# Thinking through mutations in a minibinder against RTN4IP1

The starting design is a 68-residue minibinder whose second helix lies along its target, the mitochondrial NAD(P)H oxidoreductase RTN4IP1.

Target sequence: MEFLKTCVLRRNACNAVCFWRSRAVQKLSVRKISTTSPRSTVMPAWVIDKYGKNEVLRFTQNMMIPVIHYPNEVIIKVHAASVNPIDVNMRSGYGATALNIKRDPLHIKTKGEEFPLTLGRDVSGVVMECGLDVRYFKPGDEVWAAVPPWKQGTLSEFVVVSGNEVSLKPKSLTHTQAASLPYVALTAWSAINKVGGLNDKNCTGKRVLILGASGGVGTFAIQVMKAWGAHVTAVCSQDASELVRKLGADDVVDYKSGSVEEQLKSLKPFDFILDNVGGSTETWALNFLKKWSGATYVTLVTPFLLNMDRLGIADGMLQTGVTVGSKALKRSQVGRERGREAGSPLSREPDAELDPRTLRSRPERKAEALTH

Starting design: GRRFYFDSPNYAFRFFLQNPDNVGFDRDRDRFYYDPDSRYSFSRFFLDFLYYLFDHGYSGDDRLRFFF

Modelled complex:
Amino acid sequence: MEFLKTCVLRRNACNAVCFWRSRAVQKLSVRKISTTSPRSTVMPAWVIDKYGKNEVLRFTQNMMIPVIHYPNEVIIKVHAASVNPIDVNMRSGYGATALNIKRDPLHIKTKGEEFPLTLGRDVSGVVMECGLDVRYFKPGDEVWAAVPPWKQGTLSEFVVVSGNEVSLKPKSLTHTQAASLPYVALTAWSAINKVGGLNDKNCTGKRVLILGASGGVGTFAIQVMKAWGAHVTAVCSQDASELVRKLGADDVVDYKSGSVEEQLKSLKPFDFILDNVGGSTETWALNFLKKWSGATYVTLVTPFLLNMDRLGIADGMLQTGVTVGSKALKRSQVGRERGREAGSPLSREPDAELDPRTLRSRPERKAEALTH
Amino acid sequence: GRRFYFDSPNYAFRFFLQNPDNVGFDRDRDRFYYDPDSRYSFSRFFLDFLYYLFDHGYSGDDRLRFFF
Repeated sequence: MEFLKTCVLRRNACNAVCFWRSRAVQKLSVRKISTTSPRSTVMPAWVIDKYGKNEVLRFTQNMMIPVIHYPNEVIIKVHAASVNPIDVNMRSGYGATALNIKRDPLHIKTKGEEFPLTLGRDVSGVVMECGLDVRYFKPGDEVWAAVPPWKQGTLSEFVVVSGNEVSLKPKSLTHTQAASLPYVALTAWSAINKVGGLNDKNCTGKRVLILGASGGVGTFAIQVMKAWGAHVTAVCSQDASELVRKLGADDVVDYKSGSVEEQLKSLKPFDFILDNVGGSTETWALNFLKKWSGATYVTLVTPFLLNMDRLGIADGMLQTGVTVGSKALKRSQVGRERGREAGSPLSREPDAELDPRTLRSRPERKAEALTH
Repeated sequence: GRRFYFDSPNYAFRFFLQNPDNVGFDRDRDRFYYDPDSRYSFSRFFLDFLYYLFDHGYSGDDRLRFFF
């Protein structure tokens, strides 16, 4: 699938939907690499001045460089960024009312003050400046982040984030590779772990169905589920079959070769279904959940922001067309069981060895706690 | 605050499921820790956990593979 076409950040209009593997950051940063450079008040960025289709995208060299407003903030010089489906929806104004409430909860600003609005949720880059309360990061650190949708985006030379939104970039990844992961990985993880209740201890022997398995969320989900010992059935087109099998899918169902429902009937039912497609798939996908179990259906397609706090809006998980929590919880009724304990193990108290009281009784951990 | 260091990322992850706000990563020790006085975001822990998995692996030699 060609979802991740490279887009060149130039003055010309851009029709590509993704900057992953782009050299755009190199072009943006040609003159702004050094922290000792003379100060500039403006930077290059891709912005919109109103909601609409691709024609509203505008490249500017005159976007104001962000400043630190809060002591927990960090300014990142962008080396690489990517475009996600949420950026297309944000460009169109989907969810704009809820996002503007989050940006200005006291309604101090006038309508339209979110513009010029920079798109992009993923970044890999270098820390340029830290607020006074940021002690973990320092200028020069290579970092990656998923930027919350209510903040200015990453398709710019600089971006400001909270220290709670950024982490060290893996040394084994390039900036381009790293910029492709934070948003999709957080989305997939939240769907699997936070909403679905799955982890490394409860997936052995479980059967997982992934609808829309060849996308960024799907390919990440395959790898996590296989690492945790699940049996993974991936639904995708034939063009992606080799990819998803290489990532570890045990069964592959081609939605173009016939009815997905008919192909799934020959397979055992599932403990967990991750739906990256949405729409009418929900009406039939629920039928493939195991009965009398804690089996769960989770959809990443949402009509709108359903609960900003509960959908991970504070963590940057908000996405038009993606629901991490509400539909999964409302649709888990198919997986409700009588006399089964599968759901109970997923909601059980932590292992005694992981309890803070248990950790404190161990000599090494207890000594470290007392000396700090 | 006081920090309780986990012996492995597997312990840190399972504890995080019950106490998501209080698990951090020490970049100098390459170890996760519990700090009852800290408040870390879910996204921060998750990115720290991915950082660890890419560079160290889930159980040593099983590092995440990047494919696109």

Binder F46, L47, L50 and F54 cover a hydrophobic patch that includes target W144, L181, L186 and W189. Around them, the binder's first helix and a neighboring strand and loop add packing and polar contacts. All structures and effects here are computed, and none has been confirmed by experiment.

## Step 1

Binder Q18, in the first helix, rests against target P350. How would you describe the impact of Q18->E on predicted binding?

Negligible, most likely, so the starting design remains the current lead. E18 finds no stable partner and the binder shifts, separating its F42 from target W189 and its F46 from target F220. The original proline contact seems dispensable.

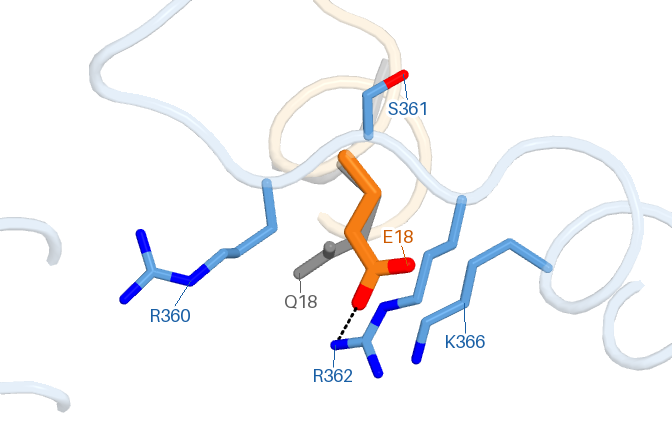
Q18->E near target R360, S361, R362 and K366, with the old binder overlaid on the new pose; close-ups show old side chains in gray, new ones in orange and target residues in blue. Each close-up shows one of several predicted models, with close polar atoms joined by dashes; the text goes by what most predictions agree on, which may be fewer bonds.

## Step 2

Binder L50, midway along the second helix, packs against target W144 and F220. Can you explain what L50->P does to predicted binding?

It impairs binding severely in the model, and is dropped. No reliable pose emerges. Proline lacks the backbone NH a helix needs, so it probably distorts this helix while also removing leucine's hydrophobic reach.

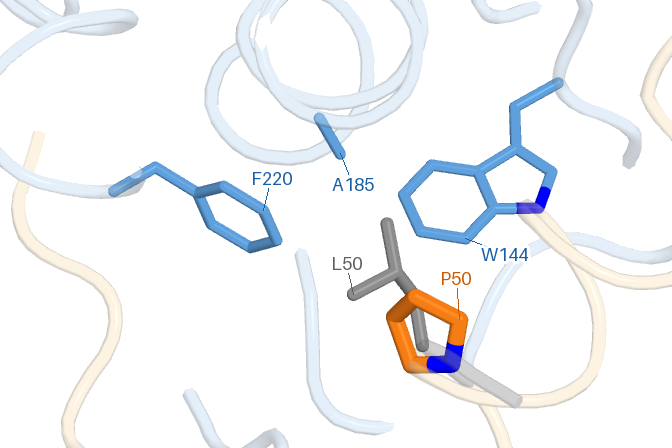
L50->P with target W144, A185 and F220.

## Step 3

Binder Y51 lies along the target loop of L168, K169 and P170. What would you expect if Y51->W were applied?

Expect weaker binding, likely, so Y51 stays. W51 keeps target L168 and P170 but loses K169, and binder F25 loses its backbone hydrogen bond to target Y136. The broad, rigid indole may fit this loop poorly.

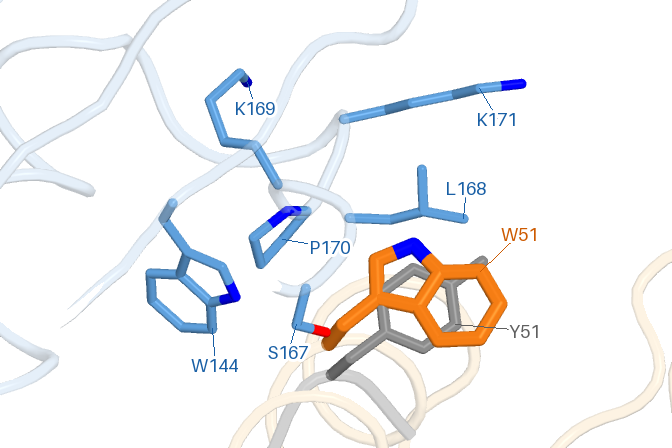
Y51->W with target W144 and S167 through K171.

## Step 4

Binder F4, in a loop, touches target A369. What does F4->L do to the predicted affinity?

Nothing meaningful; computed affinity holds steady, and F4 stays. L4 makes no lasting contact, suggesting that this peripheral packing contributes little.

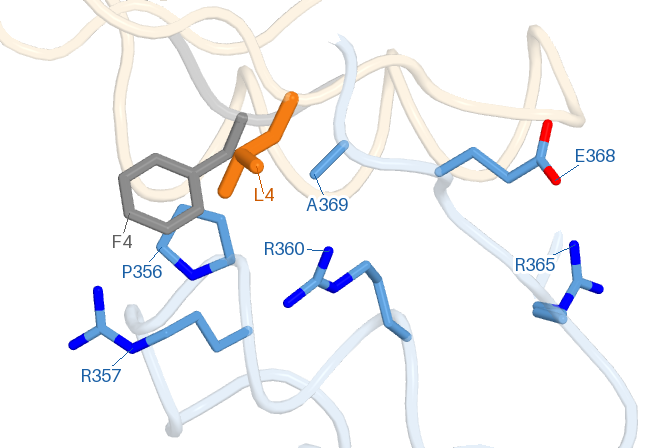
F4->L near target P356, R357, R360, R365, E368 and A369.

## Step 5

Binder Y40 grazes target N164. Binder F54 packs against target W144, P170, L173 and L181, with a backbone hydrogen bond to S172, while binder F66 touches target Q177 and L181. Can you identify the combined impact of Y40->N, F54->W and F66->S?

Predicted binding strength is essentially unaffected, and the current lead stands. In a shifted pose, N40 and S66 have no steady partners. W54 retains target P170, L173 and L181 but loses W144 and the hydrogen bond. The site appears to accept a larger ring, though opposing effects could cancel.

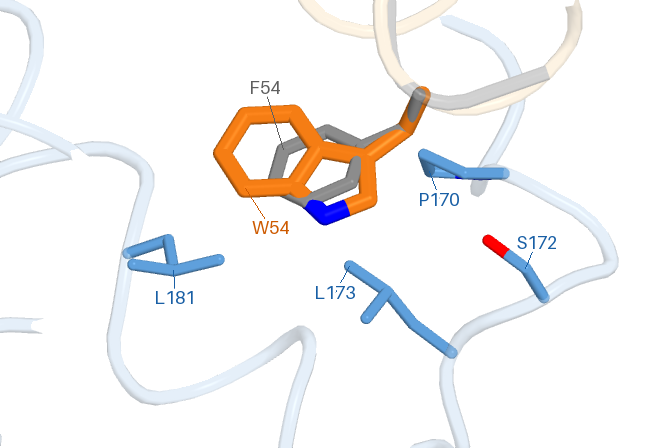
F54->W with target P170, S172, L173 and L181, the old binder overlaid on the new pose.

## Step 6

Binder N10 brushes target D200, binder F13 packs against target W189 and N193, and binder L50 meets target W144 and F220. How would you describe the impact of N10->W, F13->L and L50->E together?

Strongly negative, most likely, and the set is discarded. The model cannot place the binder with confidence. Burying a carboxylate between aromatic rings would be costly, making E50 a plausible cause, but its effect is not isolated.

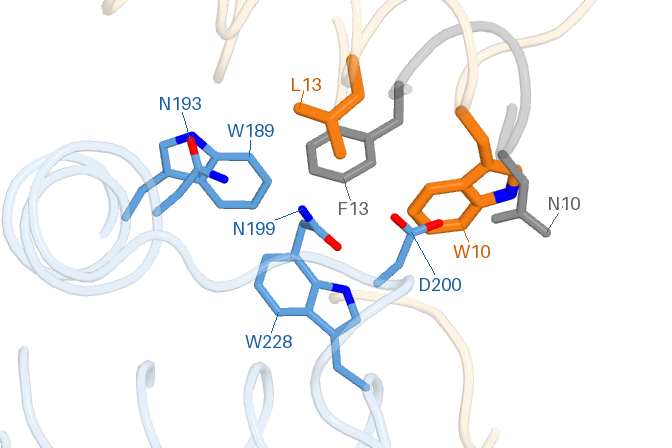
F13->L and N10->W with target W189, N193, N199, D200 and W228.

## Step 7

Binder Y51 still contacts target L168, K169 and P170. Can you explain what Y51->R does to predicted binding?

It enhances binding in the model, and this variant becomes the current lead. R51 touches the same three residues, while the pose shifts and binder D55 loses a hydrogen bond to target S172. The contacts alone do not explain the gain. A slender, flexible chain may follow this loop better than either aromatic ring.

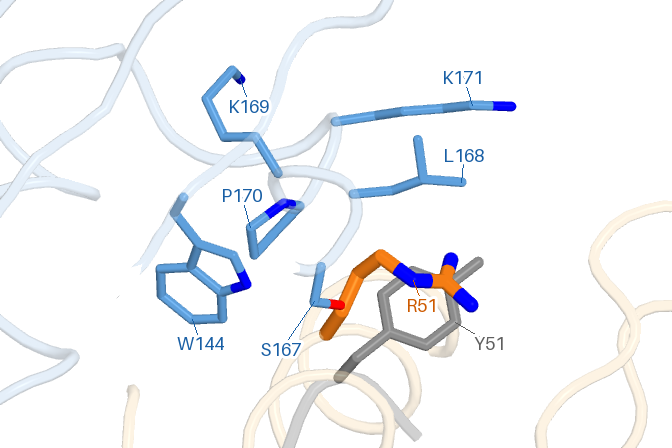
Y51->R with target W144 and S167 through K171.

## Step 8

Binder F13 packs against target W189, and binder F66 now meets target F220 and V224. Binder R44 contacts target Y136, F137 and N164 and hydrogen bonds to the backbone of G163 and V166. What would you expect from F13->N, R44->Y and F66->Y?

Expect much weaker binding, likely, so none is kept. The binder moves: N13 only skims the target, Y66 has no stable contact, and Y44 holds only target N164. Losing arginine's network and two aromatic contacts probably outweighs new packing by the first helix, though the blame cannot be divided.

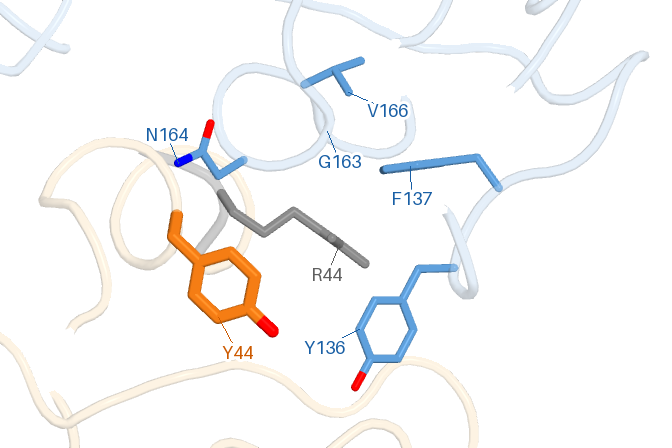
R44->Y with target Y136, F137, G163, N164 and V166.

## Step 9

Binder F46 packs against target A185, L186, W189 and F220. Binder D48 hydrogen bonds to target S167, and binder D55 lies against target P170 and K171, bonding to the latter's backbone. What do F46->H, D48->K and D55->E do to predicted affinity?

They lower it sharply in the model and are dropped. No trustworthy pose remains. Histidine brings polarity into a hydrophobic site, lysine cannot accept hydrogen bonds as aspartate does, and glutamate may overreach; any could contribute.

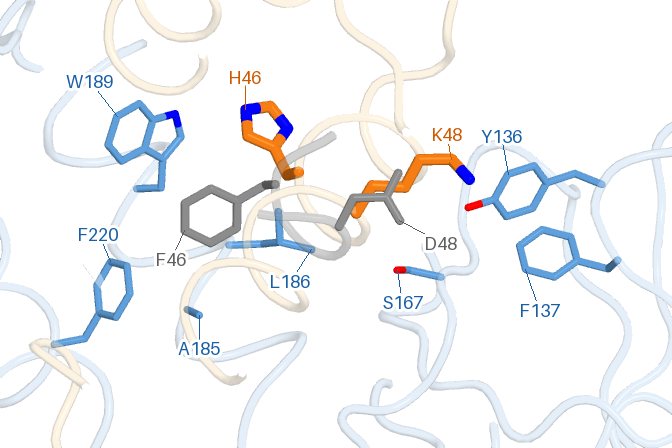
F46->H and D48->K with target Y136, F137, S167, A185, L186, W189 and F220, the variant overlaid on the earlier pose.

## Step 10

Binder D26 lightly touches target Y136. Binder R27 bonds to that residue's backbone, packs against it and target L168, and forms a salt bridge with target D141 near K138. Binder F42 contacts target L186, W189 and K194. Can you identify the impact of D26->L, R27->Y and F42->Y?

Predicted binding strength decreases greatly, and the current lead stands. The binder's placement becomes uncertain. Tyrosine cannot replace R27's salt bridge, which may matter, but the mutations are not tried separately.

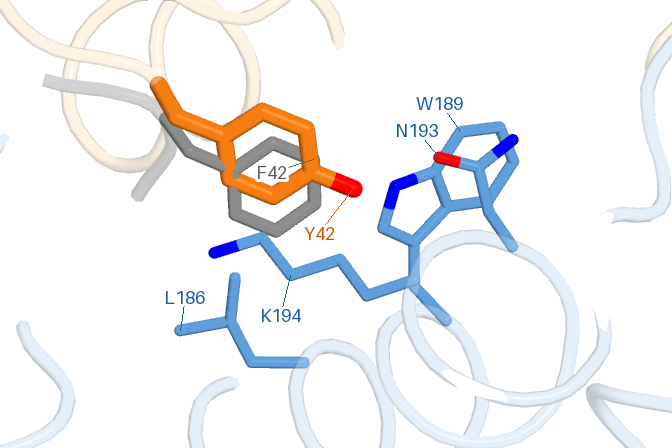
F42->Y with target L186, W189, N193 and K194, the variant overlaid on the earlier pose.

## Step 11

Binder Q18 and F68 now lack steady contacts, while binder F42 packs against target L186, W189 and K194. How would you describe the impact of Q18->E, F42->R and F68->L?

Positive, most likely, and all three enter the current lead. The pose shifts, E18 forms a salt bridge with target K201, and binder R51 gains a hydrogen bond to the backbone of target L168. L68 stays unengaged, and R42 sits near the like charge of target K194. The new bonds may help, but Q18->E alone was neutral in step 1, and no single mutation can take credit.

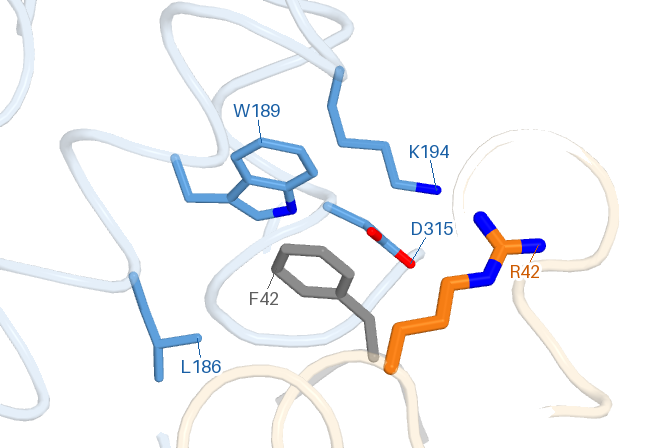
F42->R with target L186, W189, K194 and D315.

## Step 12

Binder N19, in a loop, has no regular target partner. Can you explain what N19->Y does to predicted binding?

It impairs binding in the model, so N19 stays. Y19 also finds no partner, but the pose changes and binder R51 loses its bond to target L168. The effect is probably indirect, perhaps through the loop's shape.

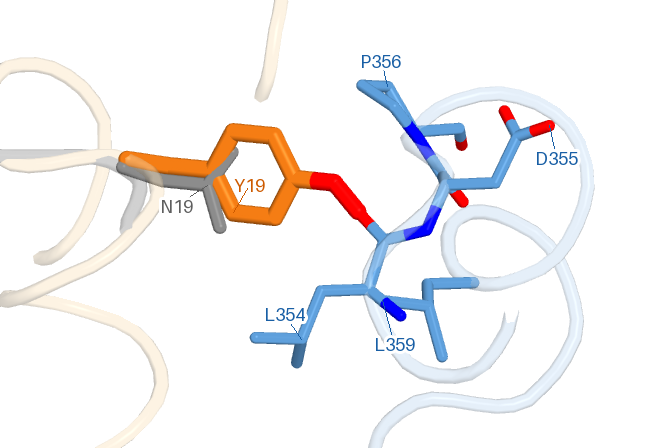
N19->Y near target L354, D355, P356 and L359, the old binder overlaid on the new pose.

## Step 13

Binder S43, near the start of the second helix, touches target L186. What would you expect if S43->P were applied?

Expect roughly unchanged binding in the prediction; S43 stays. P43 keeps the contact despite a shift in pose. Proline is generally easier to accommodate in a helix's first turn, which may explain the contrast with position 50.

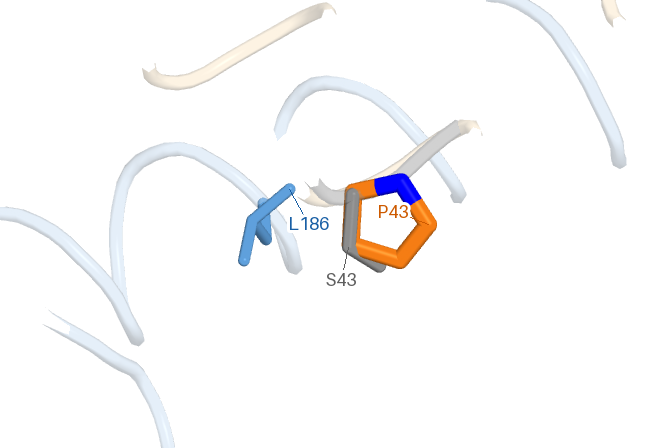
S43->P with target L186, the old binder overlaid on the new pose.

## Step 14

Binder D62, in the third helix, makes no sustained target contact. What does D62->S do to predicted affinity?

It lowers it in the model, so D62 stays. S62 is equally unengaged, yet the binder shifts, losing E18's salt bridge to target K201 and R51's bond to target L168. Local contacts offer no explanation; the aspartate may support the binder's own fold.

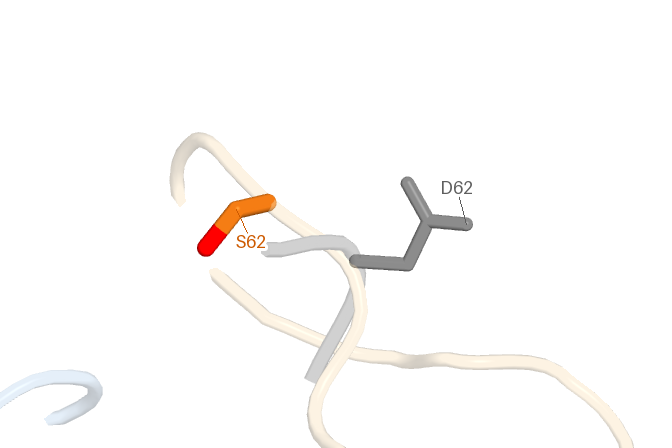
D62->S, with no target residue close enough to draw.

## What the predictions favor

The best design comes from step 11 and carries Q18->E, F42->R, Y51->R and F68->L. Its interface is confidently modelled, and its predicted binding is far better than the start's.

Final design: GRRFYFDSPNYAFRFFLENPDNVGFDRDRDRFYYDPDSRYSRSRFFLDFLRYLFDHGYSGDDRLRFFL

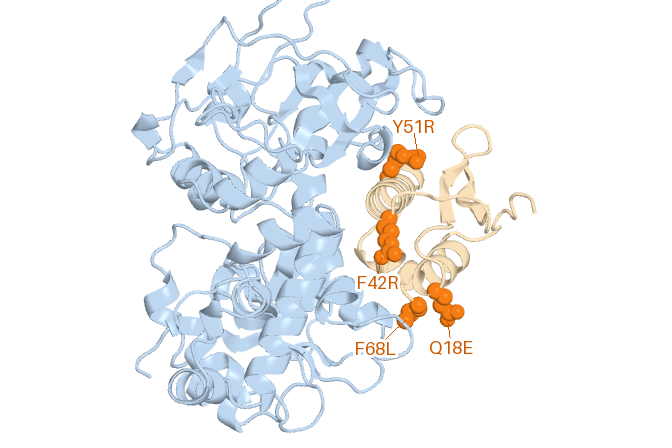
The final complex, with the target pale blue, the binder pale orange and side chains that differ from the start as orange spheres.

The predictions favor a hydrophobic face on the binder's second helix: F46 against target L186, W189 and F220, L47 and L50 against target W144, and an aromatic ring at 54 against target P170, L173 and L181. Binder F13 adds aromatic packing on target W189.

Around this core, they favor arginine at binder position 51 along the target's L168 loop. The best design also keeps R44 against target Y136 and F137, and short hydrogen-bond acceptors, D48 and D55, at target S167 and the K171 backbone. Binder R14, E18 and R27 pair with opposite charges at target D200, K201 and D141. Support for these positions comes from modelled contacts and grouped mutations, so their individual worth is uncertain.

The predictions argue against proline at binder position 50, tryptophan at 51 and, more tentatively, polar side chains in the core. They also favor keeping binder N19 and D62, since even residues without target contacts can affect how the binder sits.